Target, a TonB family protein from Leyella lascolaii: MKRFLMMAVAVMMMTLTANAQTAKEQKDKVYDVCEVLPEYPGGTIALMKFLGENVVYPPEAAKRKEQGRVLVGFVVEKDGSISDTEILTHATPALDEAAVATVKKMPRWKPGMQDGKKVRVKFSVPITFRLK

Starting design, a 67-residue minibinder: EEEEEEEEREESAEDFMIIIETYAERVQRAARKAKSFSRRTRRNFRRYFANLIKLLKQFIELLDEQQ

Predicted starting complex, target first:
Amino acid sequence: MKRFLMMAVAVMMMTLTANAQTAKEQKDKVYDVCEVLPEYPGGTIALMKFLGENVVYPPEAAKRKEQGRVLVGFVVEKDGSISDTEILTHATPALDEAAVATVKKMPRWKPGMQDGKKVRVKFSVPITFRLK
Amino acid sequence: EEEEEEEEREESAEDFMIIIETYAERVQRAARKAKSFSRRTRRNFRRYFANLIKLLKQFIELLDEQQ
């Protein structure tokens, strides 16, 4: 009798864990790859133009001759809005902050698609700071 | 002035290449997580590579915009 009770408890615990995990995946899942990638309005060429036109070189960083490339990750939401910005590759604190500020200026993207549905998709862009 | 425009073009191309490299790394990571080469896995990877081809075509367009 003790074996059946232990098995029943184990199955019950596995069921509860599976249900919680399934609910979490449905709400928060962020895709690294998907059927249709999200797209900046006008494509990647337009994205590069936007980033170049909107980046602000911090004056203090320029005076210190800080240069580098910051890789900024973010999520393109189901409605195309940008969220969850994070720095994937650092340069300096000042350049990092400026890079995130630039990414936050982006308009809504065309969202990614999976199985005929709009999904949350991770994307990243480089912001390059180079003195002339 | 032509040198300044050429430098911006090179920088844009470098940044675009990084976007392509970053996506390619995600596809590679997905391949490592795949435990079998099932029909679903093959279908998914065809779509992942189609995305990569689209990015490469846009990159070629960037290069062709120049004389």
């Amino acid at each position: 009798m003790k074996r059946f009770l232990m098995m029943a408890v184990a199955v019950m615990m596995m069921t509860l864990t599976a249900n919680a995990q399934t609910a979490k995946e449905q709400k928060d899942k962020v895709y690294d790859v998907c059927e249709v990638l999200p797209e900046y309005p006008g494509g990647t060429i337009a994205l590069m133009k936007f980033l170049g036109e909107n980046v602000v070189y911090p004056p203090e960083a320029a005076k210190r001759k800080e240069q580098g490339r910051v890789l900024v990750g973010f999520v393109v939401e189901k409605d195309g809005s940008i969220s969850d910005t994070e720095i994937l590759t650092h340069a300096t604190p000042a350049l990092d902050e400026a890079a995130v500020a630039t990414v936050k200026k982006m308009p809504r993207w065309k969202p990614g698609m999976q199985d005929g549905k709009k999904v949350r998709v991770k994307f990243s862009v480089p912001i390059t700071f180079r003195l002339k | 002035e032509e040198e300044e425009e050429e430098e911006e073009r090179e920088e844009s191309a470098e940044d675009f290449m990084i976007i392509i490299e970053t996506y390619a790394e995600r596809v590679q990571r997905a391949a490592r997580k795949a435990k079998s080469f099932s029909r679903r896995t093959r279908r998914n990877f065809r779509r992942y590579f189609a995305n990569l081809i689209k990015l490469l075509k846009q990159f070629i367009e960037l290069l062709d915009e120049q004389q």

The binder lays two helices against the target. On helix 1, I18 and I19 cover a strand surface around target P126, while E14 and D15 form salt bridges with target R69. Helix 2 follows the target loop from V33 to E39 and reaches target T44 and I45. All structures and binding outcomes here are computational estimates, and none has been measured. Substitutions always refer to the binder, and are kept only when they improve on the running best.

## Trial 1

Do I18L and Y23K reduce the binder's affinity for the target? Yes, predicted affinity falls sharply. In the starting design, I18 rests against target R69 and P126, and Y23 against target L37. The variant has no reliable pose. Reshaping one nonpolar contact and putting a charge at another could each be responsible.

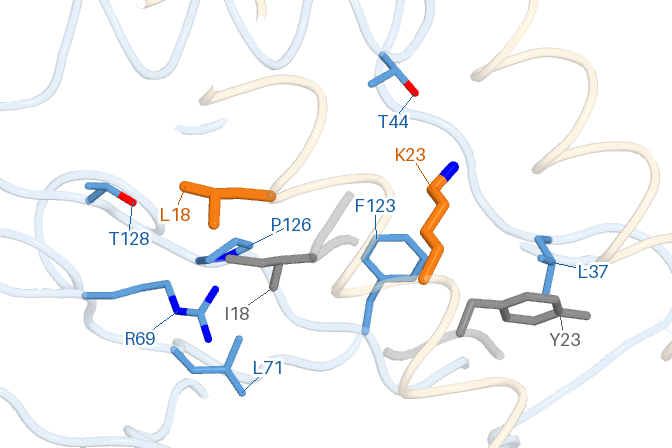
I18L and Y23K near target L37, R69 and P126, with old side chains gray, new ones orange and target residues blue. Dashes in these pictures mark polar contacts in a single prediction; the description keeps to bonds found in a majority of the models.

## Trial 2

Do E11V and Y48K leave binding better or worse than the running best? Far worse, by prediction. Binder E11 only grazes target R130, whereas V11 meets target M48 and K49 in a shifted pose. On helix 2, Y48 covers target V33 and C34, but K48 keeps only V33, suggesting that the broad ring suits this patch better.

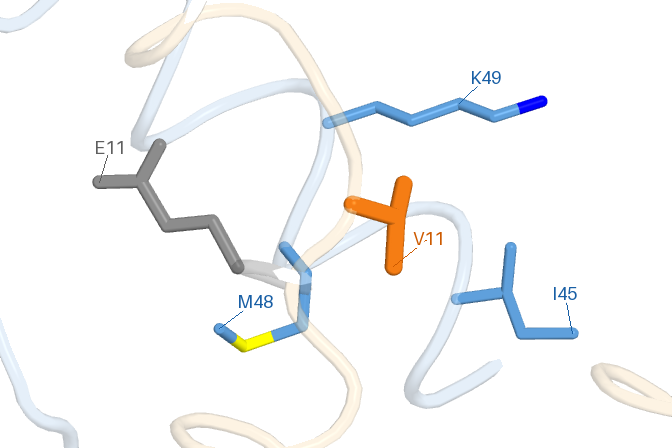
E11V near target I45, M48 and K49, with the old binder laid onto the new pose.

## Trial 3

Do I19R and Y48L improve complementarity at the interface? No, modelled binding worsens greatly. Binder I19 normally sits among target M48, F123, V125 and P126, a nonpolar patch likely to resist arginine's charge. Y48L also removes a ring, and with no dependable pose the cause stays open.

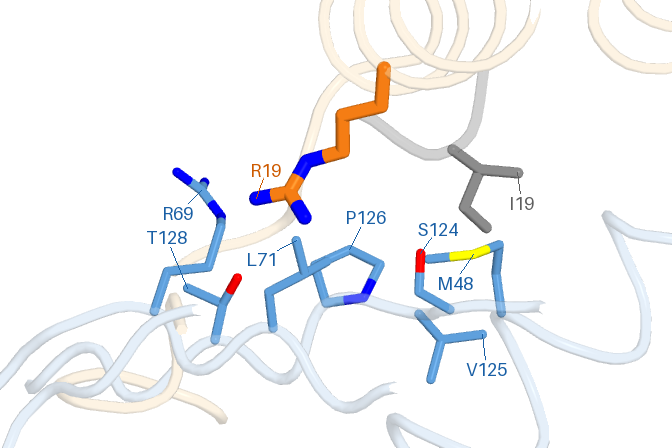
I19R laid onto the earlier pose, near target M48, V125 and P126.

## Trial 4

Are I19M and R26E bad news for binding? Yes, the prediction is very bad news, and the variant cannot be placed with confidence. Methionine replaces a compact, branched side chain with a flexible one. Binder R26 lies against target D32 and K122 and hydrogen-bonds to the latter's backbone, so glutamate would bring a negative charge near an acid.

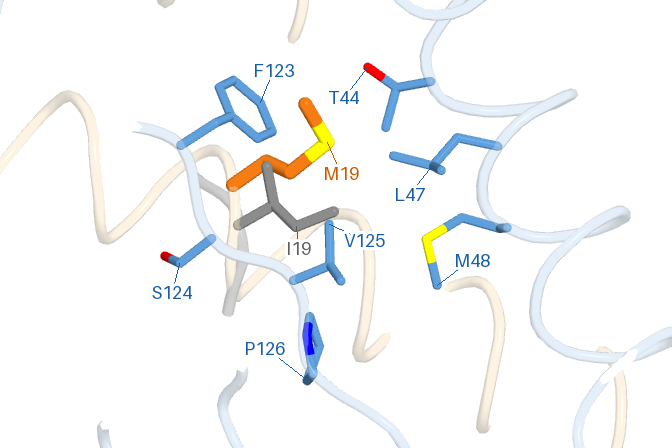
I19M laid onto the earlier pose, near target M48, F123, V125 and P126.

## Trial 5

Do F16T and N51I leave binding unchanged? No, predicted binding drops steeply, with no trustworthy pose. Binder F16 covers target T44 and M48, while N51 hydrogen-bonds to the backbone of target C34 and E35. Threonine offers less surface and isoleucine's side chain cannot form hydrogen bonds, so both may hurt.

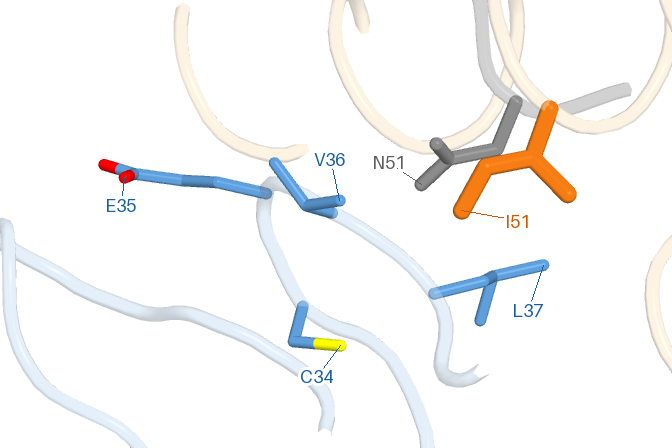
N51I laid onto the earlier pose, near target C34, E35 and L37.

## Trial 6

Do I18N and R26I reduce affinity? Yes, a large reduction is predicted. No clear pose emerges, but polar asparagine plausibly fits less well against target P126, and isoleucine cannot supply arginine's hydrogen bond to the backbone of target K122.

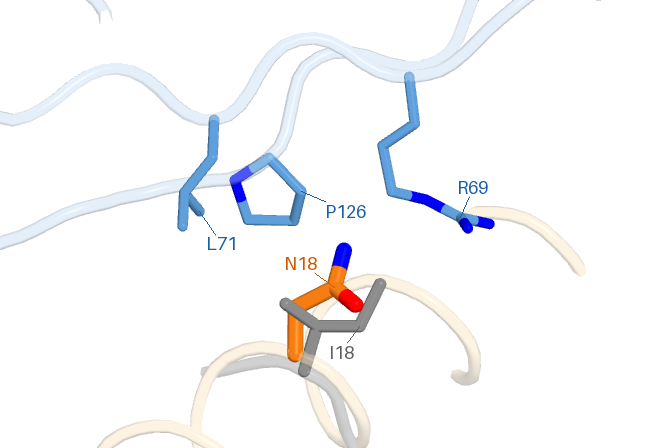
I18N laid onto the earlier pose, near target R69, L71 and P126.

## Trial 7

Is binding better or worse with Y23Q and Y48A? It is computed to be far worse. Binder Q23 keeps tyrosine's contact with target L37 and adds F123, but A48 loses target C34 and hardly reaches V33. Uncovering that loop is a likely cost, though contacts also come and go elsewhere.

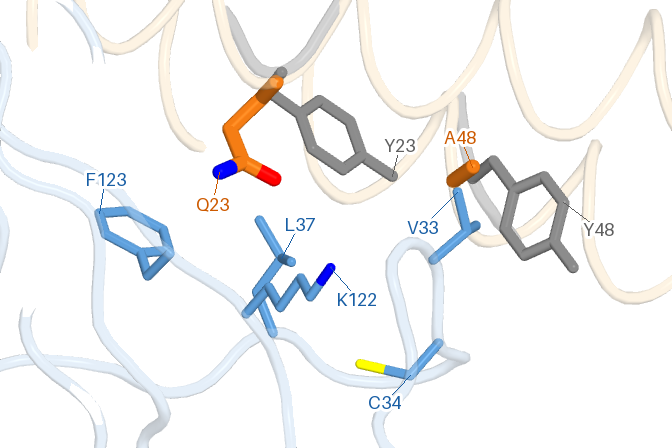
Y23Q and Y48A near target V33, C34, L37 and F123.

## Trial 8

Do L55I and Q58H improve the fit to the target? No, predicted binding is much weaker and the pose is uncertain. Binder L55 only brushes target L37 and T44, whereas Q58 hydrogen-bonds to target E39 and T44. A rigid histidine ring may be unable to reproduce that geometry.

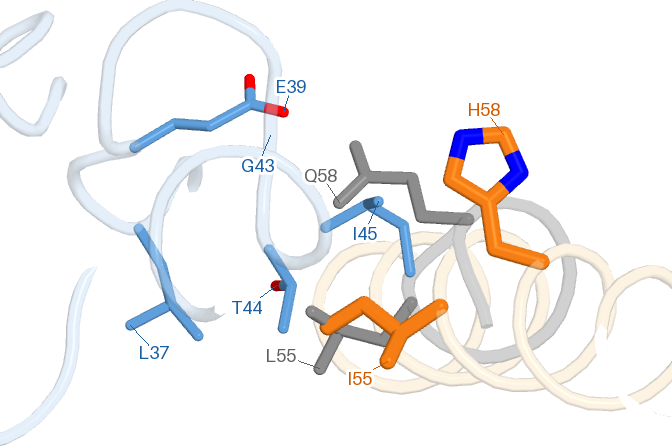
Q58H and L55I near target L37, E39 and T44.

## Trial 9

Do I18V and R26I spell trouble for binding? Yes, serious trouble is predicted, with no convincing pose. Valine shortens the side chain that meets target R69 and P126, and R26I again removes a hydrogen-bond donor. Since R26I never appears alone, its share of the loss is unknown.

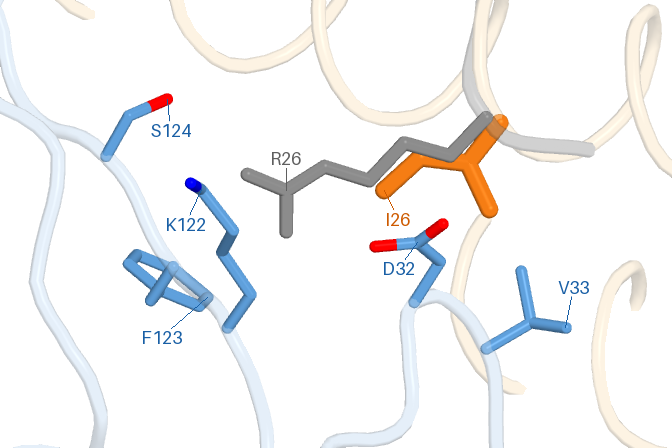
R26I laid onto the earlier pose, near target D32 and K122.

## Trial 10

Does binding stay the same with E8R and E61L? No, predicted binding goes up, and both substitutions enter the running best. Binder position 8 makes no lasting contact before or after, and position 61 only skims target I45 either way. The pose shifts and binder Q58 loses hydrogen bonds to target E39 and T44, so the contacts do not explain the gain.

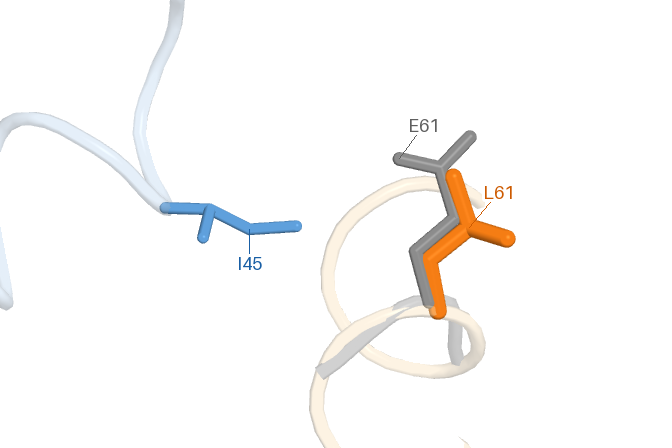
E61L near target I45, with the old binder laid onto the new pose.

## Trial 11

Do R32F and L56F lower affinity? Yes, computed affinity falls far below the running best, and no pose is reliable. Binder R32 has no steady partner on the target, and L56 only grazes target M12, outside the main site. These contacts explain little, though the bulky rings might disturb the binder's own helices.

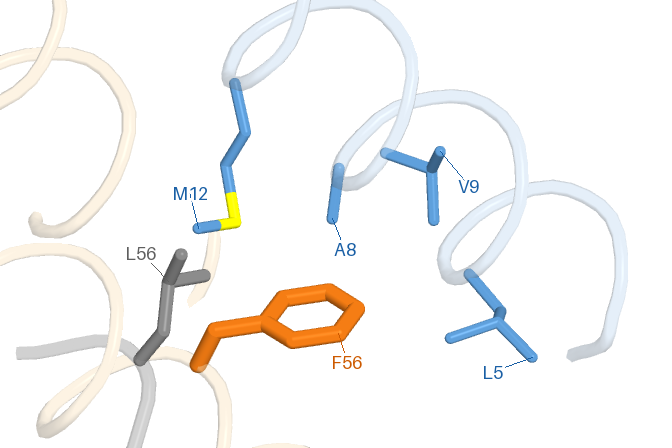
L56F near target L5, A8, V9 and M12.

## Trial 12

With Y23Q and L62F, does the binder hold the target more or less tightly than the running best does? More tightly, by prediction, and both are carried forward. In a shifted pose, binder Q23 touches target F123 as well as L37, and F62 extends leucine's contact with target I45 to M48. Binder F16 also gains target I45, although I19 loses target M48. Wider coverage of the nonpolar patch on this target helix may help. The result also points to Y48A as the likelier problem in trial 7.

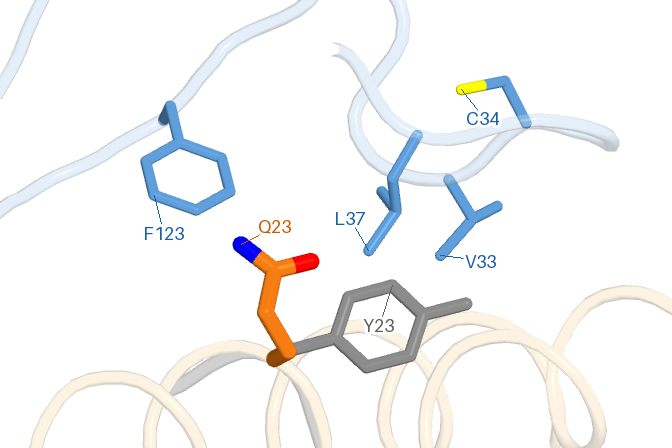
Y23Q near target L37 and F123.

## Trial 13

Do R8M and R26E improve complementarity? No, modelled binding is about the same, and neither is kept. Binder position 8 loses a faint contact with target K132. E26 still touches target D32, but a like charge replaces the salt bridge. That bridge seems dispensable here, which casts suspicion on I19M in trial 4, albeit in a different design.

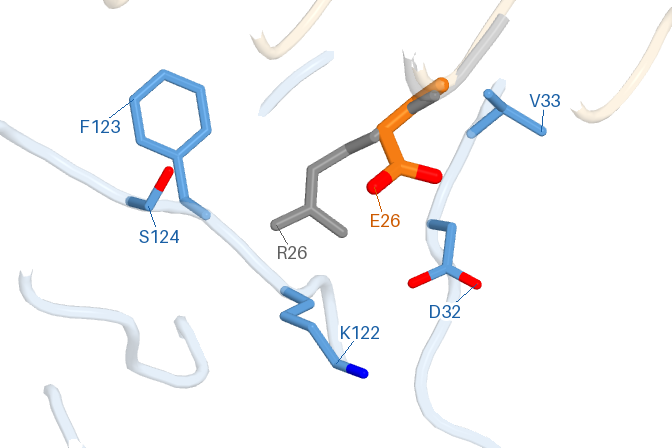
R26E near target D32 and K122.

## Trial 14

Are Q23D and E65Q bad news for the binder? Yes, predicted binding is far poorer, with no settled pose. Binder Q23 lies against target L37 and F123, where a shorter, charged aspartate probably fits badly. Binder E65 scarcely reaches target I45, making it the less obvious suspect.

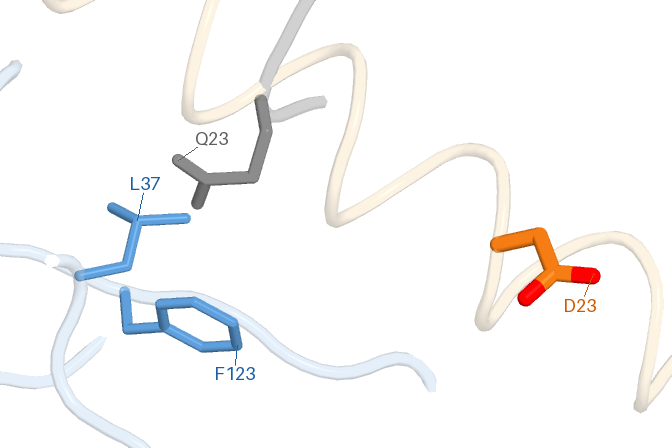
Q23D laid onto the earlier pose, near target L37 and F123.

## Trial 15

Do E11F and Q58Y leave binding as it is? No, it is expected to fall a long way, and the pose becomes uncertain. Phenylalanine cannot keep E11's salt bridges with target R130 and K132, and tyrosine may be too bulky to preserve Q58's hydrogen bonds to target E39 and T44.

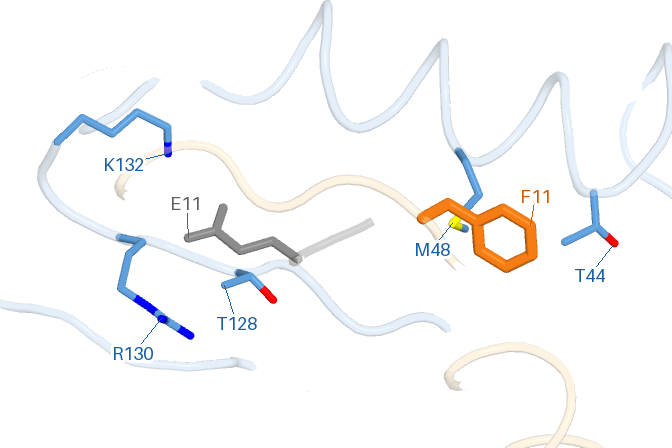
E11F laid onto the earlier pose, near target R130 and K132.

## Trial 16

Do E4D and I19L reduce affinity? Yes, predicted affinity declines. Binder position 4 only grazes target K132 either way. I19 sits firmly against target F123 and P126, whereas L19 merely brushes these and their neighbours, suggesting that the placement of the side chain's branch matters.

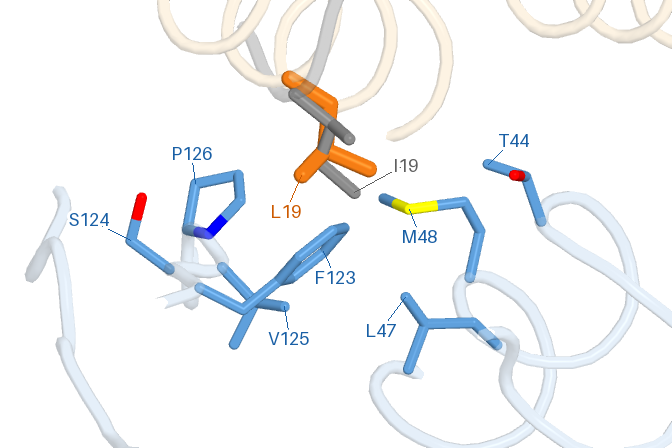
I19L near target F123, V125 and P126.

## Trial 17

With R47K and E65M, is binding better or worse than the running best? It is predicted to be better, and both are kept. Binder K47 preserves arginine's salt bridge with target E35. M65 settles against target I45, which glutamate hardly reaches, and binder L61 now joins it. This added nonpolar contact is the likelier cause, though neither substitution is tested alone.

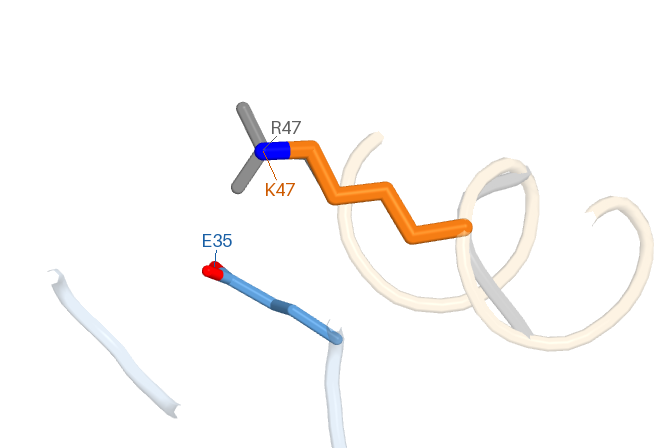
R47K near target E35.

## Trial 18

Do E10R and N44T improve the fit at the interface? No, computed binding worsens greatly. Binder position 10 has no steady contact either way. Binder T44 meets target C34 and E35 and hydrogen-bonds to Q114, whereas N44 makes only faint contacts. However, binder Y48 and N51 lose their hold on target C34, and Q23 loses target L37. The local gain may come at the expense of more useful contacts.

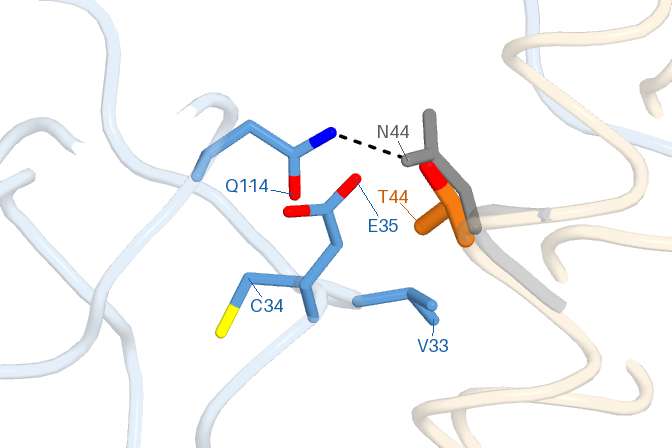
N44T near target C34, E35 and Q114, with the old binder laid onto the new pose.

## The overall best

The best design carries E8R, Y23Q, R47K, E61L, L62F and E65M. It is predicted to bind far better than the starting design, with a confidently modelled interface.

Final sequence: EEEEEEERREESAEDFMIIIETQAERVQRAARKAKSFSRRTRRNFRKYFANLIKLLKQFILFLDMQQ

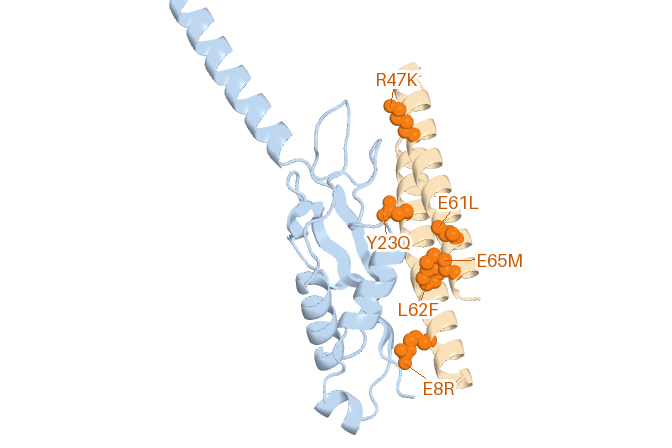
The final complex, with the target pale blue, the binder pale orange and side chains that differ from the start as orange spheres.

## What this target wants

The predictions favor nonpolar coverage of two target patches. Binder I18 and I19 cover the strand surface around target P126, with isoleucine preferred in every comparison. Binder F16, L61, F62 and M65 gather on the target helix bearing I45 and M48.

Along the target loop, the predictions favor an aromatic binder Y48 over target V33 and C34, and the binder amides N51 and Q58 for hydrogen bonding. An uncharged residue at binder position 23, such as glutamine, suits target L37 and F123. Complementary charges surround these contacts: binder E11, E14 and D15 face target R130 or R69, while binder R40, R43, K47 and K54 face target D115, E35 or E39.

The predictions disfavor variants that put a charge at binder position 19 or 23, remove the ring at 16 or 48, or replace the amide at 51 or 58. Because every trial pairs two substitutions, these preferences for single positions remain inferences.